Student: What surface does this nanobody cover on its target, a pyruvate kinase sequence from Kurthia?
Target: MKAIVDRFELCLVVIELEDGTTQDIPRSQCPDEIEVGQAIDIAEDGTITIDEARTQTLQEEIDELADDLFEE
Starting binder: QVQLVESVGGLVQPGDSLRLSCAASGPGFDRSLMAWFRQVPGKEREFVSHITLYGRTKYADSVEGRFTISRDSAKRTVYLQMNTLAPEDTAAYYCAAYELERRGGILGVASISWGQGTLVTVSS

Structure prediction before any mutation:
């Protein structure tokens, strides 16, 4: 299952799924290095891993938006 | 929305350094692009620097190599380290937060918040 880290709330990580819906995950179930904007995979056994390739793609999307916003 | 308060600026000499801070309160800091702008009276506000939520930085040509933007998520604060200041750097400096949102997979800006501005004067 694929998701993007949307924000942190208290001891929860709020994630956005591909269909645009959100779920809450205990922060203790996430890798220590988890950050907002990272792409993650959730395995069938519940294991959460950071998808570095998709995270890179999302960061490039953010970079393009920032370049457009601050271009002039 | 995030609320922004800039540190007190100052009067400095050419060649001096000054560090500005911008403290954020309220929700949205973690999902915001943070930026500094400056405005000389009678001119339009101009871009100085931005930093993404994952730490990528960009600078206006006029300040690159002299200014450094950084953010501290634990303190919810953005900094602008200004080195080798010159009289042309005299301006009101403004912190801005561009809160991002994703709707249906499309990334955009949900809101823009501005600080009240702080004056930096570099004597000539």

Tutor: Mainly a helix where the target's hydrophobic Ile62, Leu65, Ala66, Leu69 and Phe70 run alongside acidic Glu61, Asp63 and Asp67. Numbering is sequential along each chain, with no antibody scheme. All structures and binding effects here come from computation, not measurement.

Student: Estimate whether H50F/K58N improves, impairs or maintains binding.

Tutor: It likely maintains it. In CDR2, Phe50 meets the target's Ala66 and Phe70 just as histidine does, while Asn58 gives up lysine's salt bridge to Asp67. That bridge may be dispensable. The starting design remains the current lead.

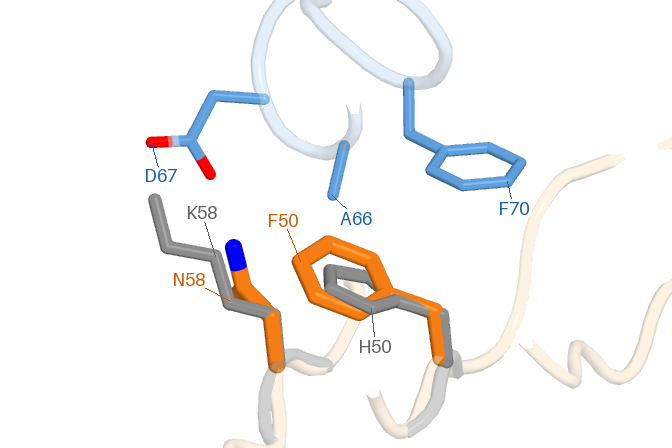
H50F/K58N near the target's Ala66, Asp67 and Phe70, with old side chains gray, new ones orange and target residues blue. In every panel, a dashed line is a polar contact in that particular model; a bond that most other predictions lack is treated as absent in the text.

Student: Does L33M/T52K strengthen predicted binding?

Tutor: No, it gets weaker, and the pair is dropped. The binder's Leu33 and Thr52 rest against the target's Ala66 and Ile62. Lysine may suit that hydrophobic spot poorly, but the variant's placement is too uncertain to tell.

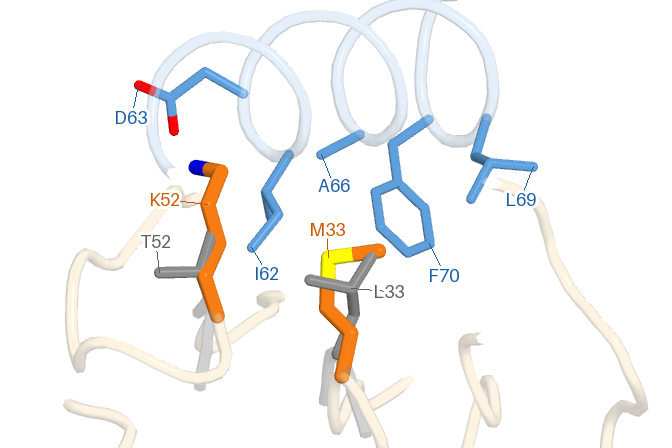
L33M/T52K with the target's Ile62, Ala66 and Phe70.

Student: Is Y98W/R102F predicted to bind more strongly?

Tutor: No, it appears comparable, so the lead stands. In CDR3, Trp98 keeps tyrosine's contacts with the target's Leu69 and Phe70. Phe102 trades a salt bridge with Glu61 for contact with Ile4, and the binder's Val109 leaves Leu69. Gains and losses may cancel.

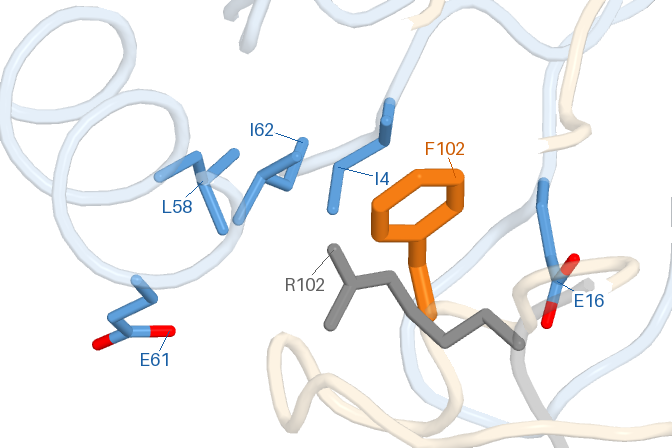
R102F with the target's Ile4 and Glu61.

Student: What is your estimate for R31L/R102K?

Tutor: Binding likely holds steady, and neither edit is kept. In CDR1, Leu31 removes a positive charge near the target's Arg7 and touches Ile4 and Glu16. Lys102 preserves the bridge to Glu61.

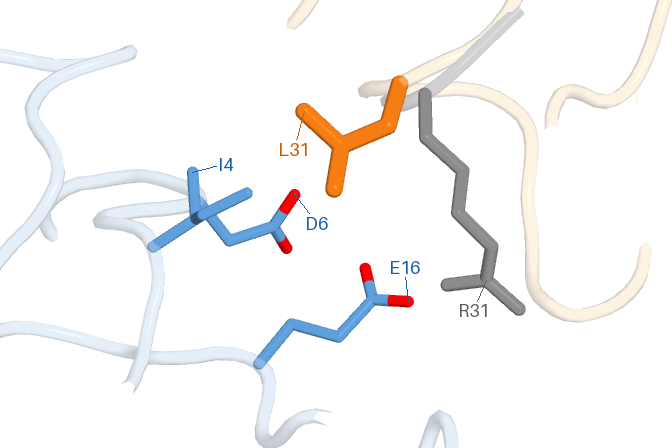
R31L beside the target's Ile4, Asp6 and Glu16.

Student: Does R56F/L107G strengthen binding in the model?

Tutor: No, it stays about the same, as does the lead. Phe56 lies against the target's Gln59 and Asp63, without arginine's bridges to Asp63 and Asp67, and Gly107 loses leucine's hold on the helix. The binder shifts, and its Tyr54 exchanges hydrogen bonds to Gln59 and Asp63 for one to Gly37's backbone. The new pose may compensate for the losses.

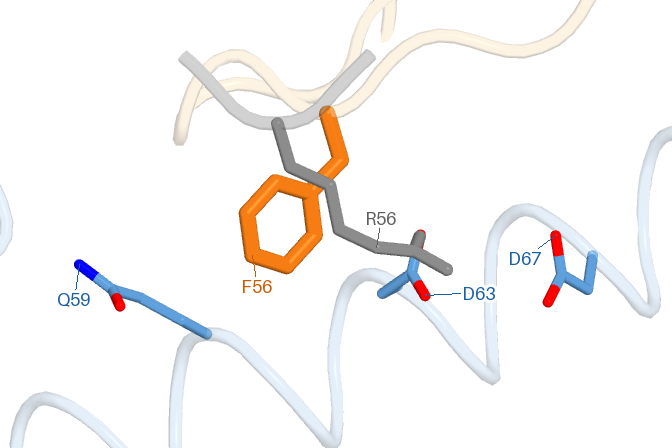
R56F with the target's Gln59, Asp63 and Asp67.

Student: Is L33I/Y54H expected to bind more strongly?

Tutor: Yes, it appears to, and it becomes the current lead. Where Leu33 meets only the target's Ala66, Ile33 also reaches Ile62 and Phe70. His54 loses tyrosine's hydrogen bond to the Gln59 backbone, but still touches Gln59 and Ile62 and bonds to Asp63. Fuller hydrophobic packing is a plausible cause, though the edits come together.

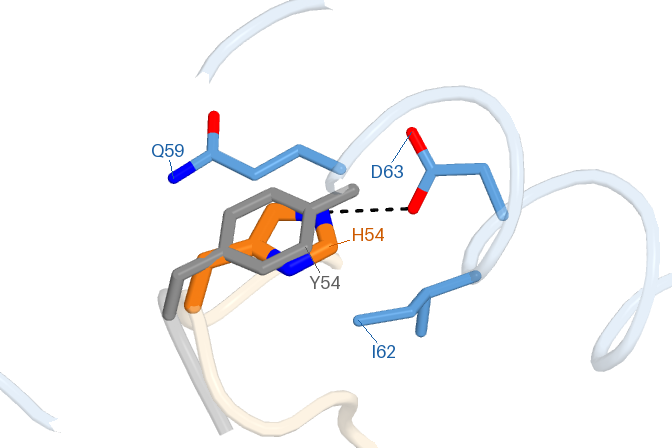
Y54H with the target's Gln59, Ile62 and Asp63.

Student: Estimate the effect of H54Y/L107Y.

Tutor: It likely maintains binding, leaving the lead unchanged. Tyr54 bonds to the target's Gly37 backbone instead of Asp63. Tyr107 gives up Leu65 but adds a backbone hydrogen bond with Glu61. These look like even exchanges.

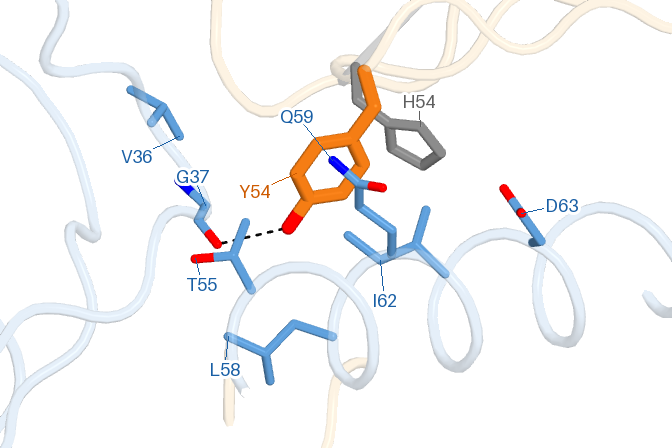
H54Y among the target's Gly37, Gln59, Ile62 and Asp63.

Student: Does A35H/H54N strengthen predicted binding?

Tutor: No, it gets much weaker, and both edits are discarded. The binder's small Ala35 sits against the target's Phe70, where histidine might crowd the ring, and the edit at 54 replaces Asp63's partner. With no reliable placement for the variant, the cause stays uncertain.

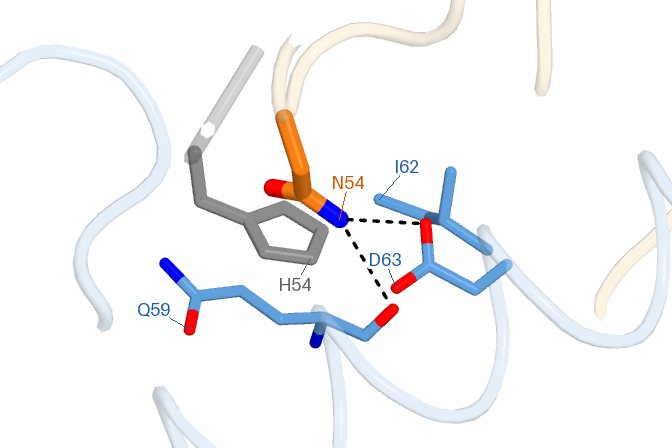
H54N with the target's Gln59, Ile62 and Asp63.

Student: Is D30A/R31F predicted to bind more strongly?

Tutor: No, it appears weaker, so the lead stays. Ala30 keeps aspartate's contact with the target's Val36. In the current lead, however, Arg31 forms a salt bridge with Asp6, whereas Phe31 only grazes its neighbours. That lost pairing may be the cost.

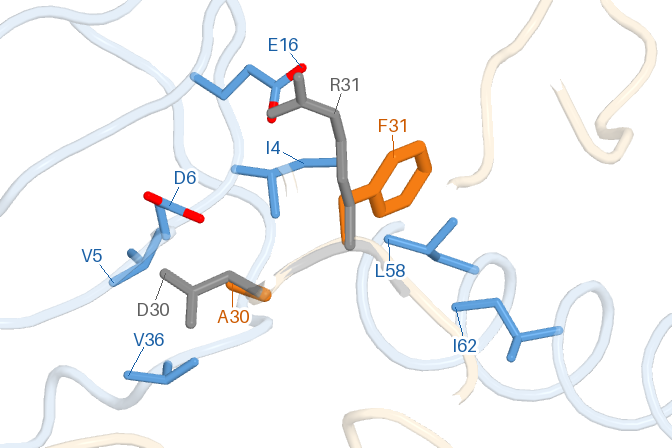
D30A/R31F near the target's Ile4, Asp6 and Val36.

Student: How would you estimate H50M/H54N?

Tutor: It likely impairs binding and is set aside. Met50 still meets the target's Ala66 and Phe70, but Asn54 keeps only Gln59, losing Ile62 and the hydrogen bond to Asp63. The binder's Ile33 also leaves Ile62. Asparagine may lack the reach of a ring here.

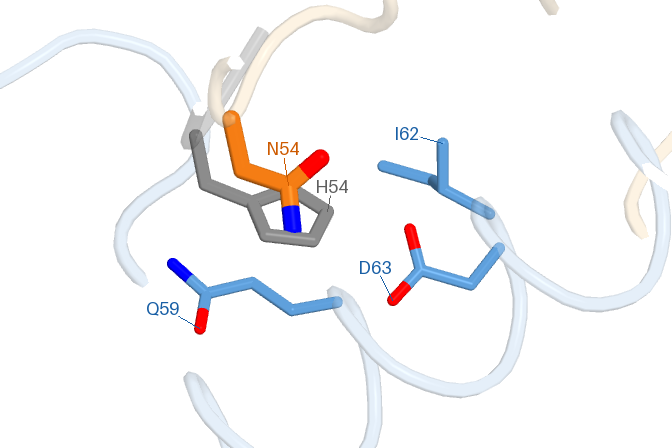
H54N beside the target's Gln59, Ile62 and Asp63.

Student: Does E101R/R102L strengthen modelled binding?

Tutor: Yes, and this is the new current lead. Glu101 has no lasting contact, whereas Arg101 bridges to the target's Asp6, despite Arg7 nearby. Leu102 abandons the Glu61 bridge, nestles against Ile4 and Glu16, and makes a backbone hydrogen bond with Glu16. The binder's Arg31 also gains a bridge to Glu16, though its Leu107 loses Glu61 and Leu65. Together the edits seem to suit the target's strands, which offer acids beside a hydrophobic spot.

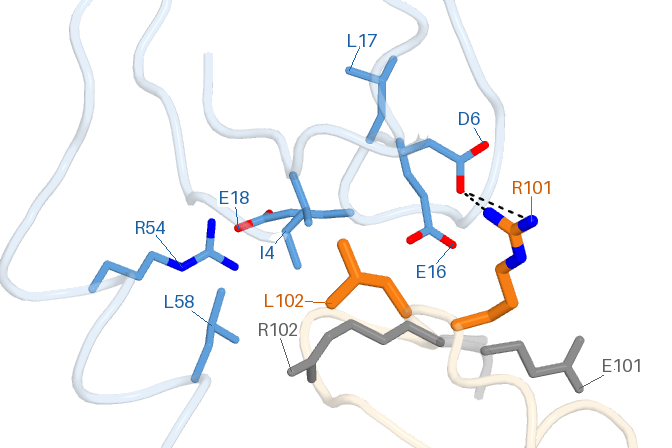
E101R/R102L with the target's Ile4, Asp6, Glu16 and Glu18.

Student: Is P27Q/L53M predicted to bind more strongly?

Tutor: Yes, it appears stronger, and both edits join the current lead. In CDR1, Gln27 reaches the target's Arg7, where proline has no steady partner. Met53 touches Ile62 as leucine does. The added contact may help, but neither edit is tested alone.

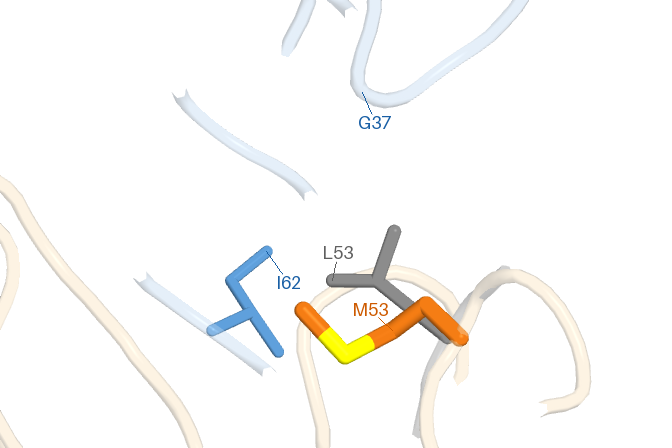
L53M near the target's Gly37 and Ile62.

Student: Estimate what H54Y/L102Y does to binding.

Tutor: It likely impairs it, so the lead is retained. Tyr54 keeps histidine's contacts and adds a hydrogen bond to the target's Gln59 backbone. Tyr102 keeps leucine's and adds Leu17. The contacts don't explain this loss.

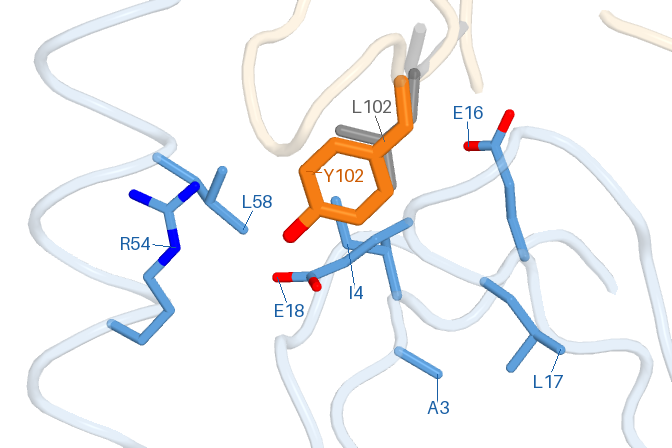
L102Y with the target's Ile4, Glu16, Leu17 and Glu18.

Student: Does R56M/R101L strengthen predicted binding?

Tutor: No, it gets far weaker, and the pair is rejected. Met56 still touches the target's Asp63 but cannot bridge to it or Asp67. Leu101 loses Asp6 and Glu16, and the binder's Arg31 loses its Glu16 bridge too. Since an earlier variant tolerates losing Arg56, I suspect position 101 or the combined loss of charge.

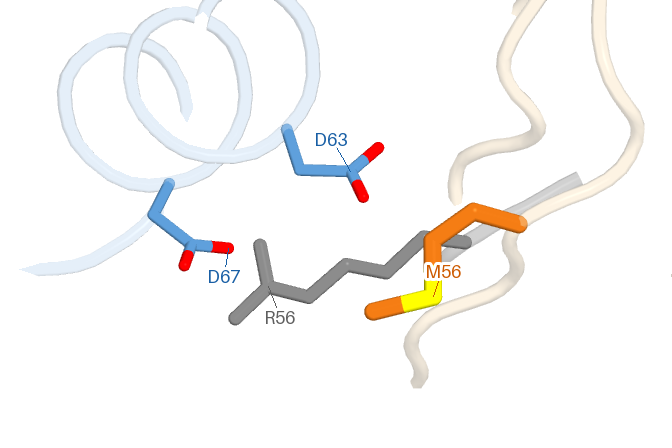
R56M with the target's Asp63 and Asp67.

Student: Is R31M/R103P expected to bind more strongly?

Tutor: No, it appears weaker and is not carried forward. Met31 touches the target's Asp6 and Val36, without arginine's bridges to Asp6 and Glu16. Position 103 only brushes the target either way, but the binder's Gly105 loses a backbone hydrogen bond with Glu18. Lost charge or a proline-constrained loop could be responsible.

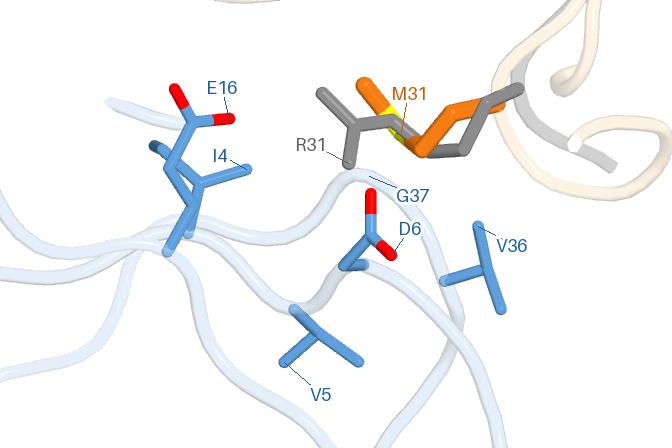
R31M near the target's Asp6, Glu16 and Val36.

Student: What is the estimate for R31S/L102R?

Tutor: It likely impairs binding severely, and the lead stands. Ser31 touches only the target's Val36, forfeiting both bridges. Arg102 keeps Ile4 and regains Glu61, but loses leucine's contacts with Glu16 and Glu18. The binder's Arg56 also loses its Asp63 bridge. Regaining Glu61 seems a poor trade for so much grip on the strands.

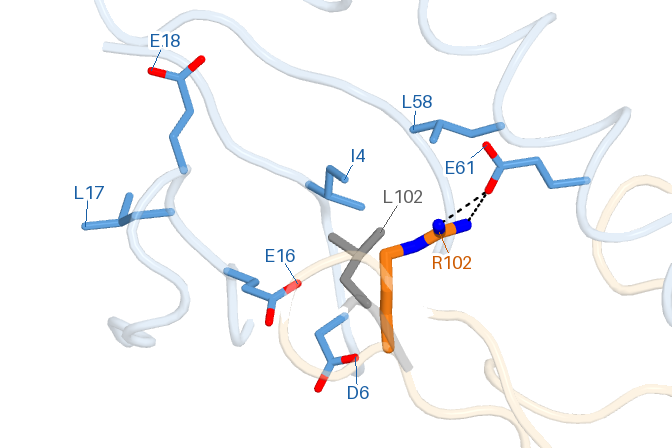
L102R with the target's Ile4, Glu16, Glu18 and Glu61.

Student: Which design is best overall, and what does this target want?

Tutor: The best carries P27Q/L33I/L53M/Y54H/E101R/R102L. It is predicted to bind far better than the start, with a confidently modelled interface.
Final binder: QVQLVESVGGLVQPGDSLRLSCAASGQGFDRSIMAWFRQVPGKEREFVSHITMHGRTKYADSVEGRFTISRDSAKRTVYLQMNTLAPEDTAAYYCAAYELRLRGGILGVASISWGQGTLVTVSS

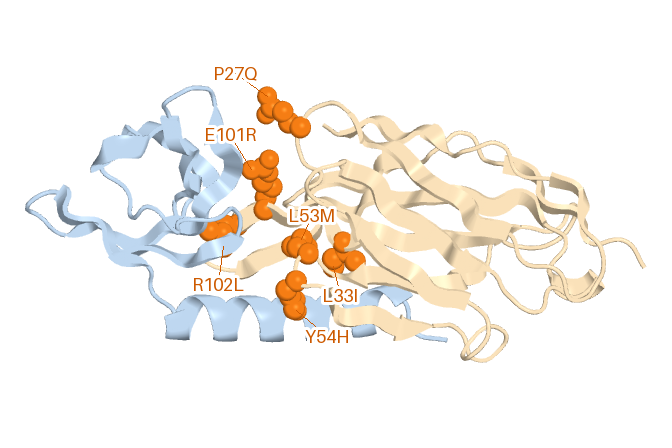
The final complex, with the target pale blue, the binder pale orange and side chains that differ from the start as orange spheres.

Tutor: The predictions favor hydrophobic cover for the target's helix. The binder's Ile33, Met53, Leu100 and Leu107 gather around Ile62, while Ala35, Phe37, Phe47, His50 and Tyr98 surround Phe70. Along the helix's acidic edge, His54 bonds to Asp63, and Arg56 and Lys58 supply bridges that look more negotiable.

On the target's strands, they favor arginines at binder positions 31 and 101 for Asp6 and Glu16, leucine at 102 against Ile4, and glutamine at 27 beside Arg7. The backbones of the binder's Gly104 and Gly105 bond to Glu18.

They argue against removing those two arginines once their bridges form, and against asparagine at 54. Lysine at 52, histidine at 35, proline at 103, and tyrosine or restored arginine at 102 are also suspect. Every edit comes paired, so these preferences remain inferences.